# Designing a minibinder against a lupin pectinesterase inhibitor domain

The target was a pectinesterase inhibitor domain-containing protein from Lupinus.

Target sequence, which may be one domain of the protein: MASRMHATILLMTCFVLLAQCAKLENTEEKGNDLITETCKNTLHSQTCISSLTSVPGSNTADPKGLAKIAINVTLAEGSKILAYVHELKSSDESKKSDISSVLNDCDEEYTEAMENLKESATALDKGDYKKVNMLLSTAMTNGNTCEEGFKDLEITSPLTKRNSYFSELCSNVLAITKLLA

Starting binder sequence: MLSIEEFYEERKKKREFLRLIKKVGDKIPDDMDELEAALKKIDAENPTQAQKIDALEQFYKDYEAR

Predicted starting complex, target first:
């Protein structure tokens, strides 16, 4: 009688552990499916998937959590671009030419973009999704304006790939946030 | 085509316009759809940043008068 009870308890314990493992695996697969499904609604789905999956814990985020992660990824990229702009402004080559005029504008544009992105994170927390959309559209315009400055003065842009990526990230936040409304 | 000075002034006004959008948006949080529609019209009808700023200021004046 005691050894049959121990065998029964062990079997029930084993089934519970197997069910918990399957539940955890299904949660992660559903989290990755949510990222994929969310990113289908973006114009830049590969950028959307790669940027979100690069963040630890994104595979367990809910839709609002994915929007928050997307804003934070965009903030991190904007910060890197602004640092690179400052690096370019300090070089001897930039001091000699019209490129310094565009780099100064890019500095202002990305400074404003960072402020807009920070405000959008607060707006997202409050559920003010229309304000998020306005702030992200403004941030995207800031980055695009930086790139346009090089074209306007007929200078080869050292920022084209970075500005394009930033614009895609902004576009992805806009698309993700629209799913929340 | 633009002088360096004209380039800076145009960019400065563009940033001023974007800041005004945020300021108006903060003052009319219940009518953001109306602001969005107004901004599309302002962008289409006003080629210069100074004209866009004037149009947005007029939109807000009209909004306040309601």
């Amino acid at each position: 009688m005691a050894s049959r009870m121990h065998a029964t308890i062990l079997l029930m314990t084993c089934f519970v552990l197997l069910a918990q493992c399957a539940k955890l695996e299904n949660t992660e697969e559903k989290g990755n499916d949510l990222i994929t499904e969310t990113c289908k609604n973006t114009l830049h789905s590969q950028t959307c998937i790669s940027s979100l999956t690069s963040v630890p814990g994104s595979n367990t985020a809910d839709p609002k959590g994915l929007a928050k992660i997307a804003i934070n990824v965009t903030l991190a990229e904007g910060s890197k671009i602004l640092a690179y702009v400052h690096e370019l402004k300090s070089s001897d080559e930039s001091k000699k030419s019209d490129i310094s005029s565009v780099l100064n504008d890019c500095d202002e544009e990305y400074t404003e973009a960072m402020e807009n992105l920070k405000e959008s994170a607060t707006a997202l927390d409050k559920g003010d999704y229309k304000k998020v959309n306005m702030l992200l559209s403004t941030a995207m315009t800031n980055g695009n304006t930086c790139e346009e400055g090089f074209k306007d003065l007929e200078i080869t842009s050292p920022l084209t790939k970075r500005n394009s990526y930033f614009s895609e990230l902004c576009s992805n936040v806009l698309a993700i946030t629209k799913l929340l409304a | 085509m633009l002088s360096i000075e004209e380039f800076y002034e145009e960019r400065k006004k563009k940033r001023e316009f974007l800041r005004l959008i945020k300021k108006v948006g903060d003052k009319i949080p219940d009518d953001m759809d109306e602001l969005e529609a107004a901004l599309k019209k302002i962008d289409a009808e006003n080629p210069t940043q100074a004209q866009k700023i004037d149009a947005l200021e007029q939109f807000y004046k009209d909004y306040e008068a309601r």

All structures here were predicted, and the binding outcomes were computed from them, not measured.

Round 1. The starting binder, the first template, received two substitutions: arginine 11 to lysine and leucine 18 to threonine. In its first helix, Arg11 formed salt bridges with the target's Asp105 and Asp152, while Leu18 rested against target Thr138 and Thr141. The modelled interface deteriorated. Lys11 bridged only to Asp152, and Thr18 reached only Thr138. Either loss could have mattered, and the pair was dropped.

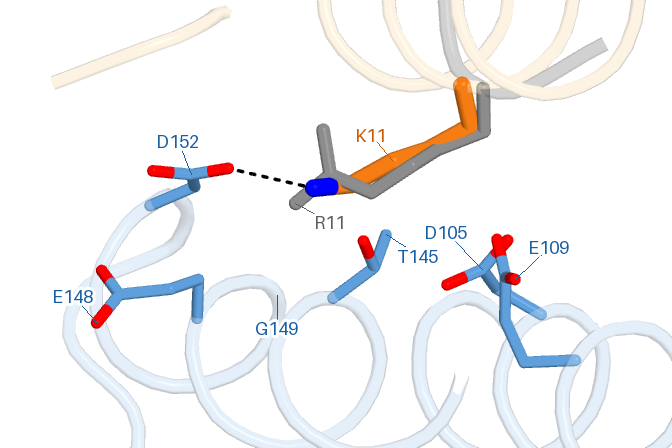
Arginine 11 to lysine, with the old side chain in gray, the new one in orange, and target residues including Asp105 and Asp152 in blue. Dashes in these pictures mark polar contacts in a single prediction; the description keeps to bonds found in a majority of the models.

Round 2. Leucine 18 to threonine was paired with glycine 25 to alanine. Leu18 covered the target's Thr138 and Thr141, and Gly25 just grazed target Met134. The combination was computed to be unfavorable. Thr18 made only faint contact with target Glu112 and Thr138, and Ala25 added nothing new. The smaller, polar threonine probably filled the space less well than leucine, though it was never tested alone.

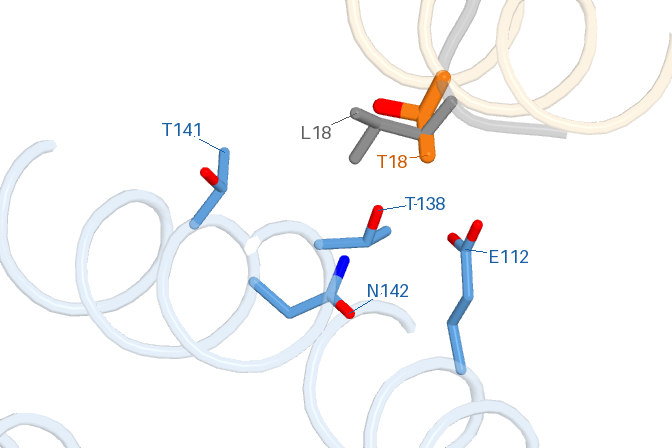
Leucine 18 to threonine, beside target Glu112, Thr138, Thr141 and Asn142.

Round 3. The substitution was phenylalanine 7 to lysine, early in the first helix, where the ring lay against the target's Val102, Asp105, Gly149 and Leu153. The modelled interface improved, and this variant became the template. Lys7 leaned on target Asp152, while binder Arg11 gained contact with target Glu148 and Gly149, and binder Lys14 with target Thr141. A positive side chain may have suited these acidic surroundings and let the helix settle differently.

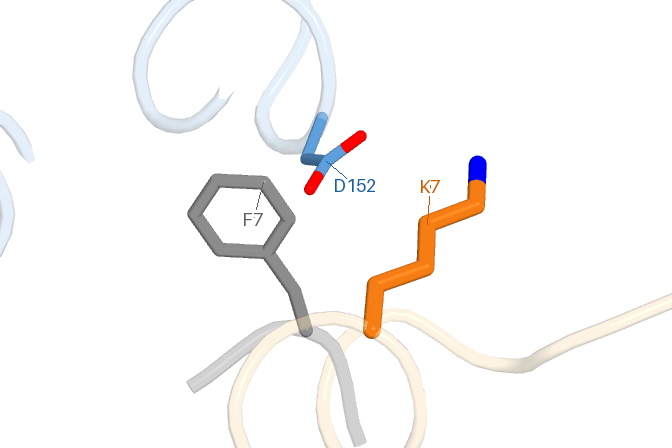
Phenylalanine 7 to lysine near target Asp152, with the old binder laid onto the new pose.

Round 4. Next came lysine 14 to arginine. In the middle of the first helix, the lysine touched the target's Thr141 and formed a salt bridge with its Glu148. The change was computed to be favorable and was carried forward. Arg14 kept both contacts and added a hydrogen bond to target Thr145. Arginine's broad guanidinium group can serve several partners at once, which probably explains the gain at unchanged charge.

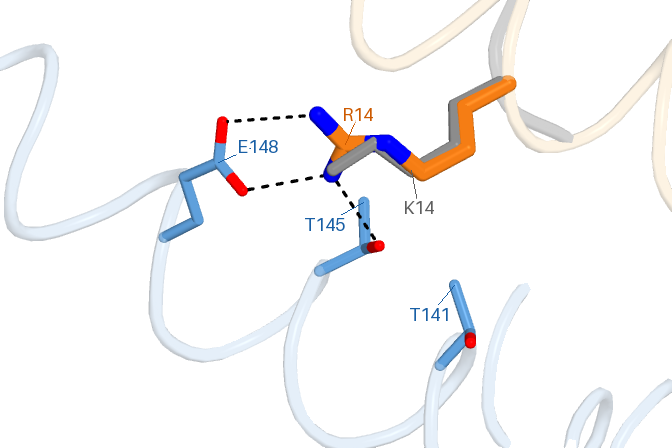
Lysine 14 to arginine, with target Thr141, Thr145 and Glu148.

Round 5. In the second helix, aspartate 33 to tryptophan replaced a residue that formed a salt bridge with the target's Lys130. The modelled interface deteriorated, so the template kept its aspartate. Trp33 found no lasting partner on the target. The likely cost was the loss of a charge pair, with no packing from the large ring to make up for it.

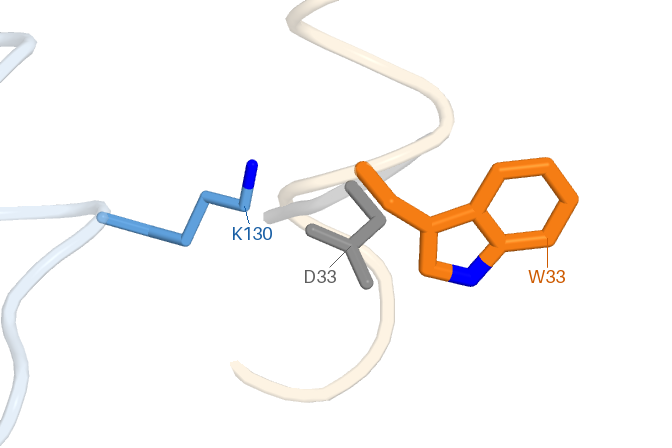
Aspartate 33 to tryptophan, beside target Lys130.

Round 6. Leucine 35 to tyrosine altered a second-helix residue that only brushed the target's Met134. The modelled interface was essentially unchanged, and leucine stayed in the template. Tyr35 did sit more fully against Met134, but extra contact at this spot apparently offered little net benefit.

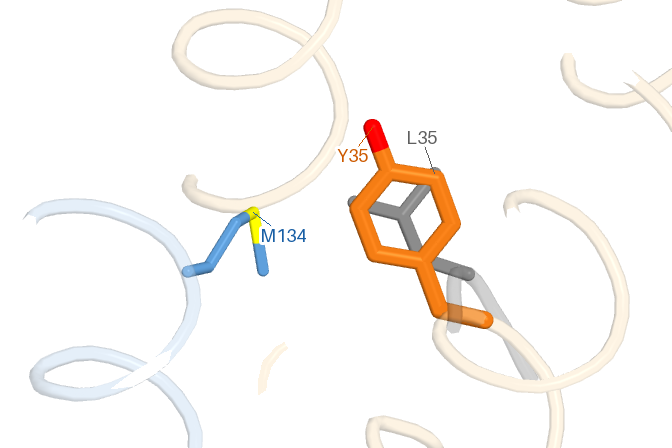
Leucine 35 to tyrosine, beside target Met134.

Round 7. This round tried aspartate 26 to phenylalanine at the end of the first helix. Asp26 paired with the target's Lys131 but also lay near the like charge of target Glu119. The substitution was computed to be strongly unfavorable and was discarded. The binder could no longer be placed reliably, so no new contacts could be read. The salt bridge may have been worth more than any relief from repulsion.

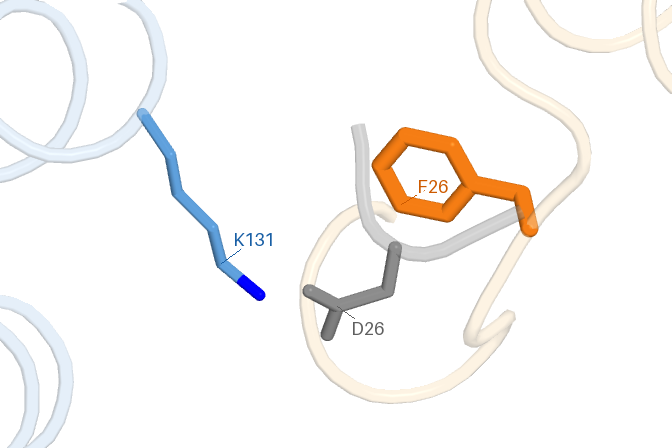
Aspartate 26 to phenylalanine near target Lys131, with the variant laid onto the earlier design's pose.

Round 8. Two substitutions came together: lysine 22 to arginine and isoleucine 28 to valine. Lys22, in the first helix, formed a salt bridge with the target's Glu119 and touched its Leu135, whereas Ile28, in the loop, had no consistent target contact. The modelled interface improved, and both entered the template. Arg22 bridged to target Glu112, hydrogen-bonded to target Asn116 and lay along Glu119 and Leu135. Val28 stayed out of contact. Arginine's wider network is the likelier cause, but an effect through the loop cannot be excluded.

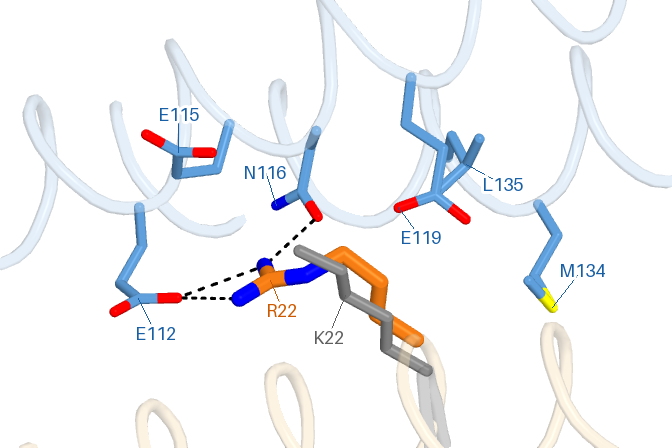
Lysine 22 to arginine, among target residues including Glu112, Asn116, Glu119 and Leu135.

Round 9. Aspartate 26 to lysine reversed the charge of the binder residue that paired with target Lys131 and sat close to target Glu119. The modelled interface deteriorated sharply, leaving the template as it was. No dependable binding arrangement emerged. Lysine might have attracted Glu119, but it would also have repelled Lys131. Together with the phenylalanine result, this suggests that the pairing with Lys131 was the more important interaction.

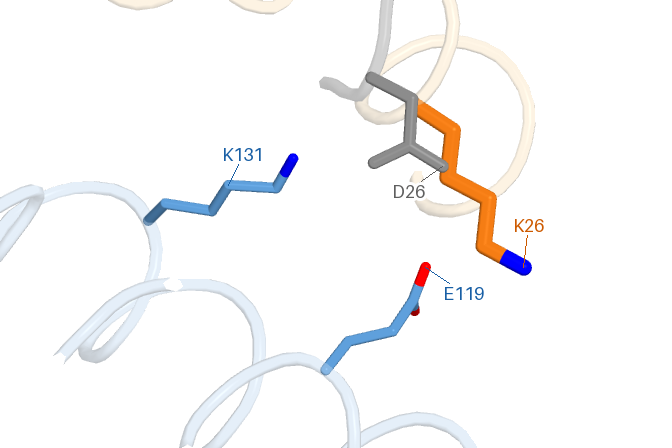
Aspartate 26 to lysine, with target Glu119 and Lys131.

Round 10. Arginine 14 to lysine was combined with methionine 32 to arginine. Arg14 engaged the target's Thr141, Thr145 and Glu148, and Met32, in the second helix, nestled against target Lys130, Lys131 and Met134. The pair was computed to be highly unfavorable and was not kept. Lys14 lacked the hydrogen bond to Thr145. Arg32 gained a salt bridge to target Asp128, but left Met134 and brought its positive charge near Lys131. Binder Ile21 also lost Met134. Both substitutions may have contributed.

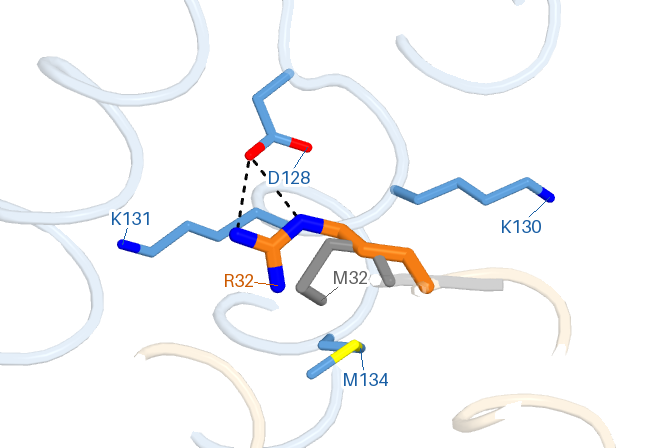
Methionine 32 to arginine, with target Asp128, Lys130, Lys131 and Met134.

Round 11. The next substitution was arginine 11 to valine. In the template, Arg11 bridged the target's Asp105 and Asp152 and ran alongside its Thr145, Glu148 and Gly149. A large deterioration of the modelled interface followed, and arginine was retained. The prediction gave no trustworthy placement for the variant. Short and uncharged, valine presumably could replace neither arginine's reach nor its salt bridges.

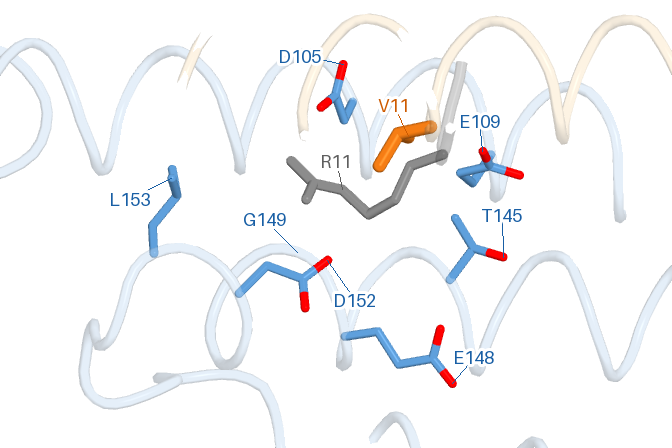
Arginine 11 to valine, among target residues including Asp105, Thr145, Glu148 and Asp152.

Round 12. Aspartate 33 to tyrosine changed a binder residue that now lay against target Lys130 as well as pairing with its charge. This was computed to be very unfavorable, and the template stood. How the variant would sit on the target was left uncertain. As with tryptophan, removal of the negative charge was a plausible cause, although the contacts do not explain why the penalty was larger this time.

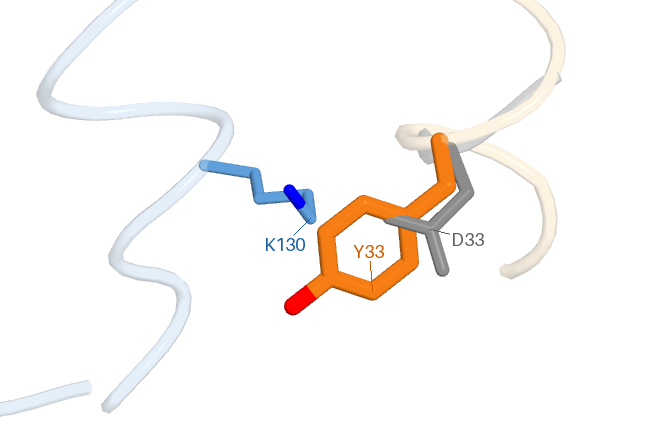
Aspartate 33 to tyrosine near target Lys130, with the variant laid onto the earlier design's pose.

Round 13. Tyrosine 8 to lysine replaced a first-helix ring that rested on the target's Asp105. The modelled interface held about level, and the substitution was not adopted. Lys8 formed a salt bridge with Asp105 and a hydrogen bond with target Ser101. These polar contacts may simply have offset the lost ring packing, so a new salt bridge did not guarantee a predicted gain.

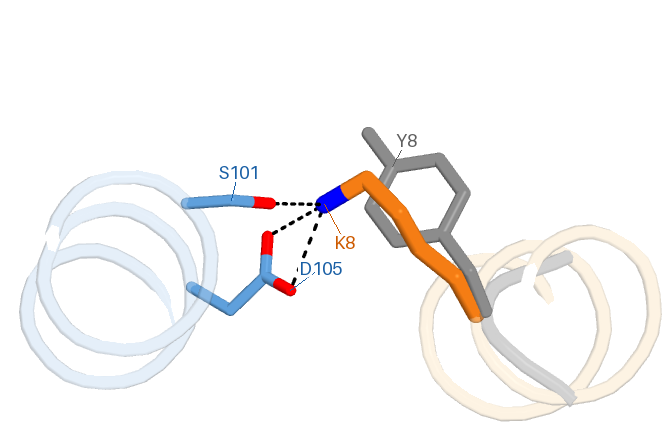
Tyrosine 8 to lysine, with target Ser101 and Asp105.

Round 14. This round joined arginine 14 to valine with leucine 35 to histidine. Arg14 contacted the target's Thr141, Thr145 and Glu148, while Leu35 skimmed target Met134. The modelled interface deteriorated severely, and neither substitution was kept. The variant had no convincing docked position. Losing arginine's salt bridge and hydrogen bond seems the likelier cause, given how little Leu35 touched, but the two effects were not separated.

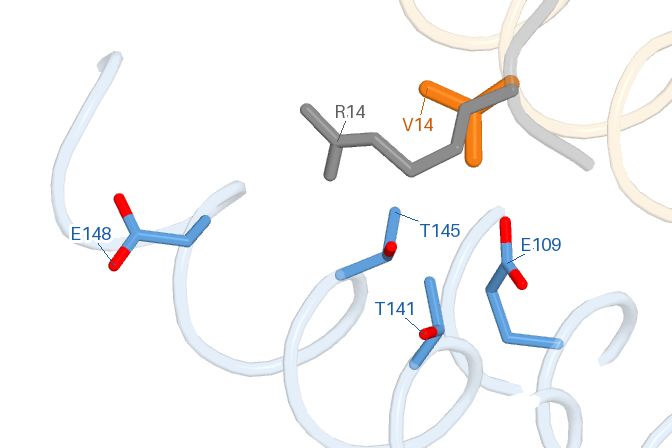
Arginine 14 to valine, with target Glu109, Thr141, Thr145 and Glu148.

Round 15. The first helix received lysine 7 to asparagine and arginine 15 to histidine. Lys7 touched the target's Asp152, and Arg15 formed salt bridges with target Glu108 and Glu109 while also contacting Glu112. Together they were computed to be strongly unfavorable, so the template was unchanged. The prediction did not settle on a reliable complex. Both substitutions withdrew positive charge from an acidic surface, histidine being mostly uncharged at neutral pH, and either could have been responsible.

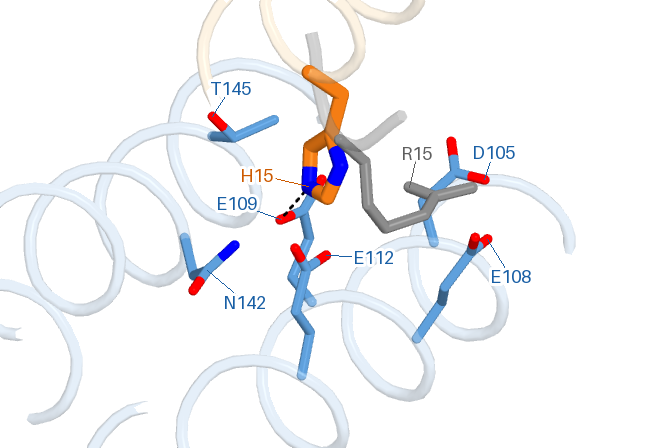
Arginine 15 to histidine, among target residues including Glu108, Glu109 and Glu112.

Round 16. Arginine 11 to tyrosine put an aromatic ring where the binder had bridged target Asp105 and Asp152. The modelled interface deteriorated greatly, and the variant was set aside. Tyr11 touched both aspartates, along with target Thr145, Glu148 and Gly149, and hydrogen-bonded to the backbone of Thr145. However, the salt bridges were gone, and binder Arg14 lost its contacts with target Thr141 and Thr145. Filling the site was apparently not enough without a positive charge.

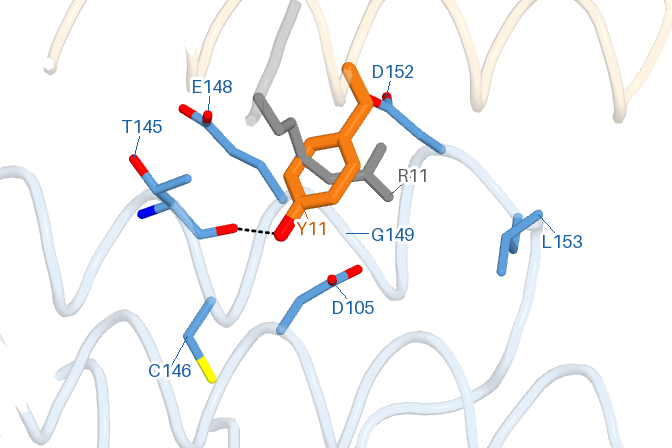
Arginine 11 to tyrosine, among target residues including Asp105, Thr145, Gly149 and Asp152.

Round 17. Arginine 14 to asparagine was tested alone, at the position that touched target Thr141, hydrogen-bonded to Thr145 and paired with Glu148. It was computed to be unfavorable by a wide margin, and Arg14 remained. The variant's position on the target was too uncertain to interpret. Asparagine can make hydrogen bonds, but it is neutral and was probably too short to reach the same partners.

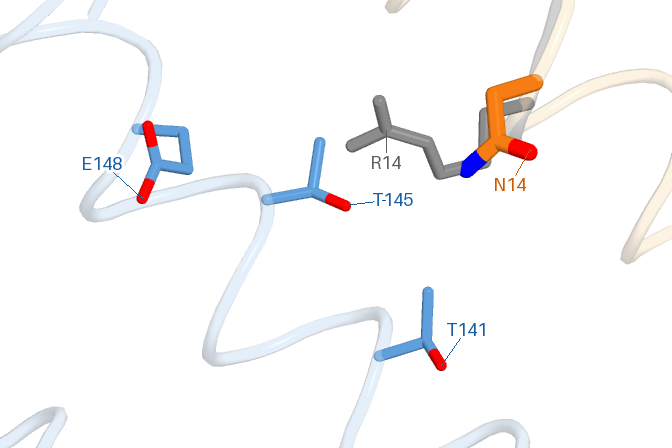
Arginine 14 to asparagine, with target Thr141, Thr145 and Glu148.

Round 18. Methionine 32 to tyrosine changed the second-helix residue lying against the target's Lys130, Lys131 and Met134. The modelled interface deteriorated, and methionine was kept. Tyr32 touched the same residues, so the contacts do not explain the result. A flexible methionine may simply have fitted this surface better than a rigid ring.

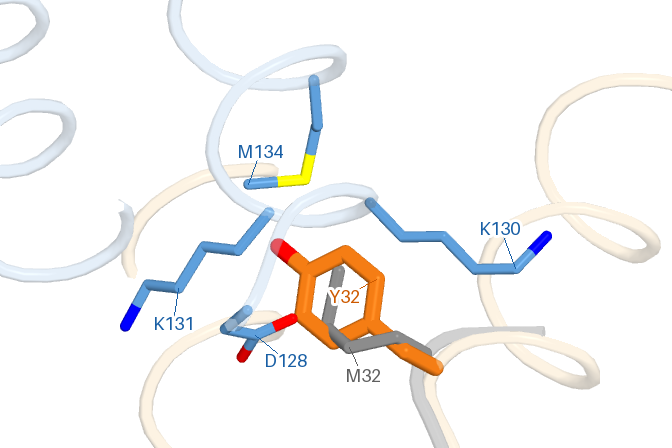
Methionine 32 to tyrosine, with target Asp128, Lys130, Lys131 and Met134.

The best design overall was the template from round 8, which carried phenylalanine 7 to lysine, lysine 14 to arginine, lysine 22 to arginine and isoleucine 28 to valine. Its modelled interface was greatly improved over the start and was predicted with confidence.

Final binder sequence: MLSIEEKYEERKKRREFLRLIRKVGDKVPDDMDELEAALKKIDAENPTQAQKIDALEQFYKDYEAR

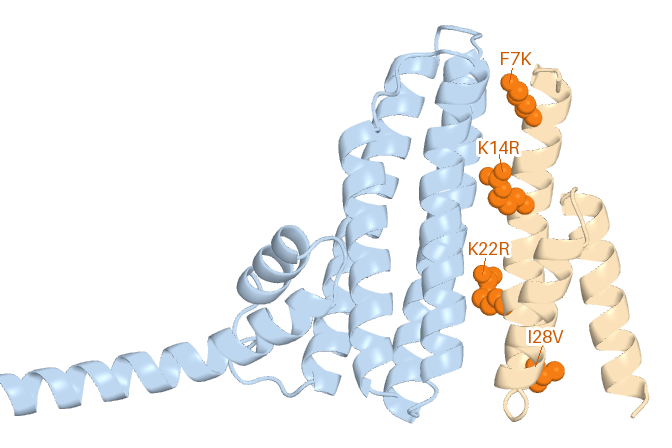
The whole final complex, with the target in pale blue, the binder in pale orange and the side chains that differ from the start as orange spheres.

For this target, the predictions favor a first helix that lays long, positive side chains along a broad acidic surface. The best-supported positions are binder Arg11, between target Asp105 and Asp152, and binder Arg14, which reaches target Thr145 and Glu148 and outperformed even lysine. Lysine is preferred to phenylalanine at position 7. Binder Arg15, Arg19 and Arg22 continue the pattern across target Glu108, Glu109 and Glu112, although positions 15 and 22 were changed only alongside others and position 19 was never varied.

At the other end of the site, the preferred charge reverses. The predictions favor aspartates at binder positions 26 and 33, opposite target Lys131 and Lys130. They also favor methionine at position 32 against target Met134 and, less certainly, leucine at position 18 over target Thr138 and Thr141. Binder positions 8 and 35 tolerated lysine and tyrosine, respectively, without benefit. The changes to avoid, on this computed evidence, are neutral side chains at 11 or 14, aromatic rings at 26, 32 or 33, and a positive charge at 26.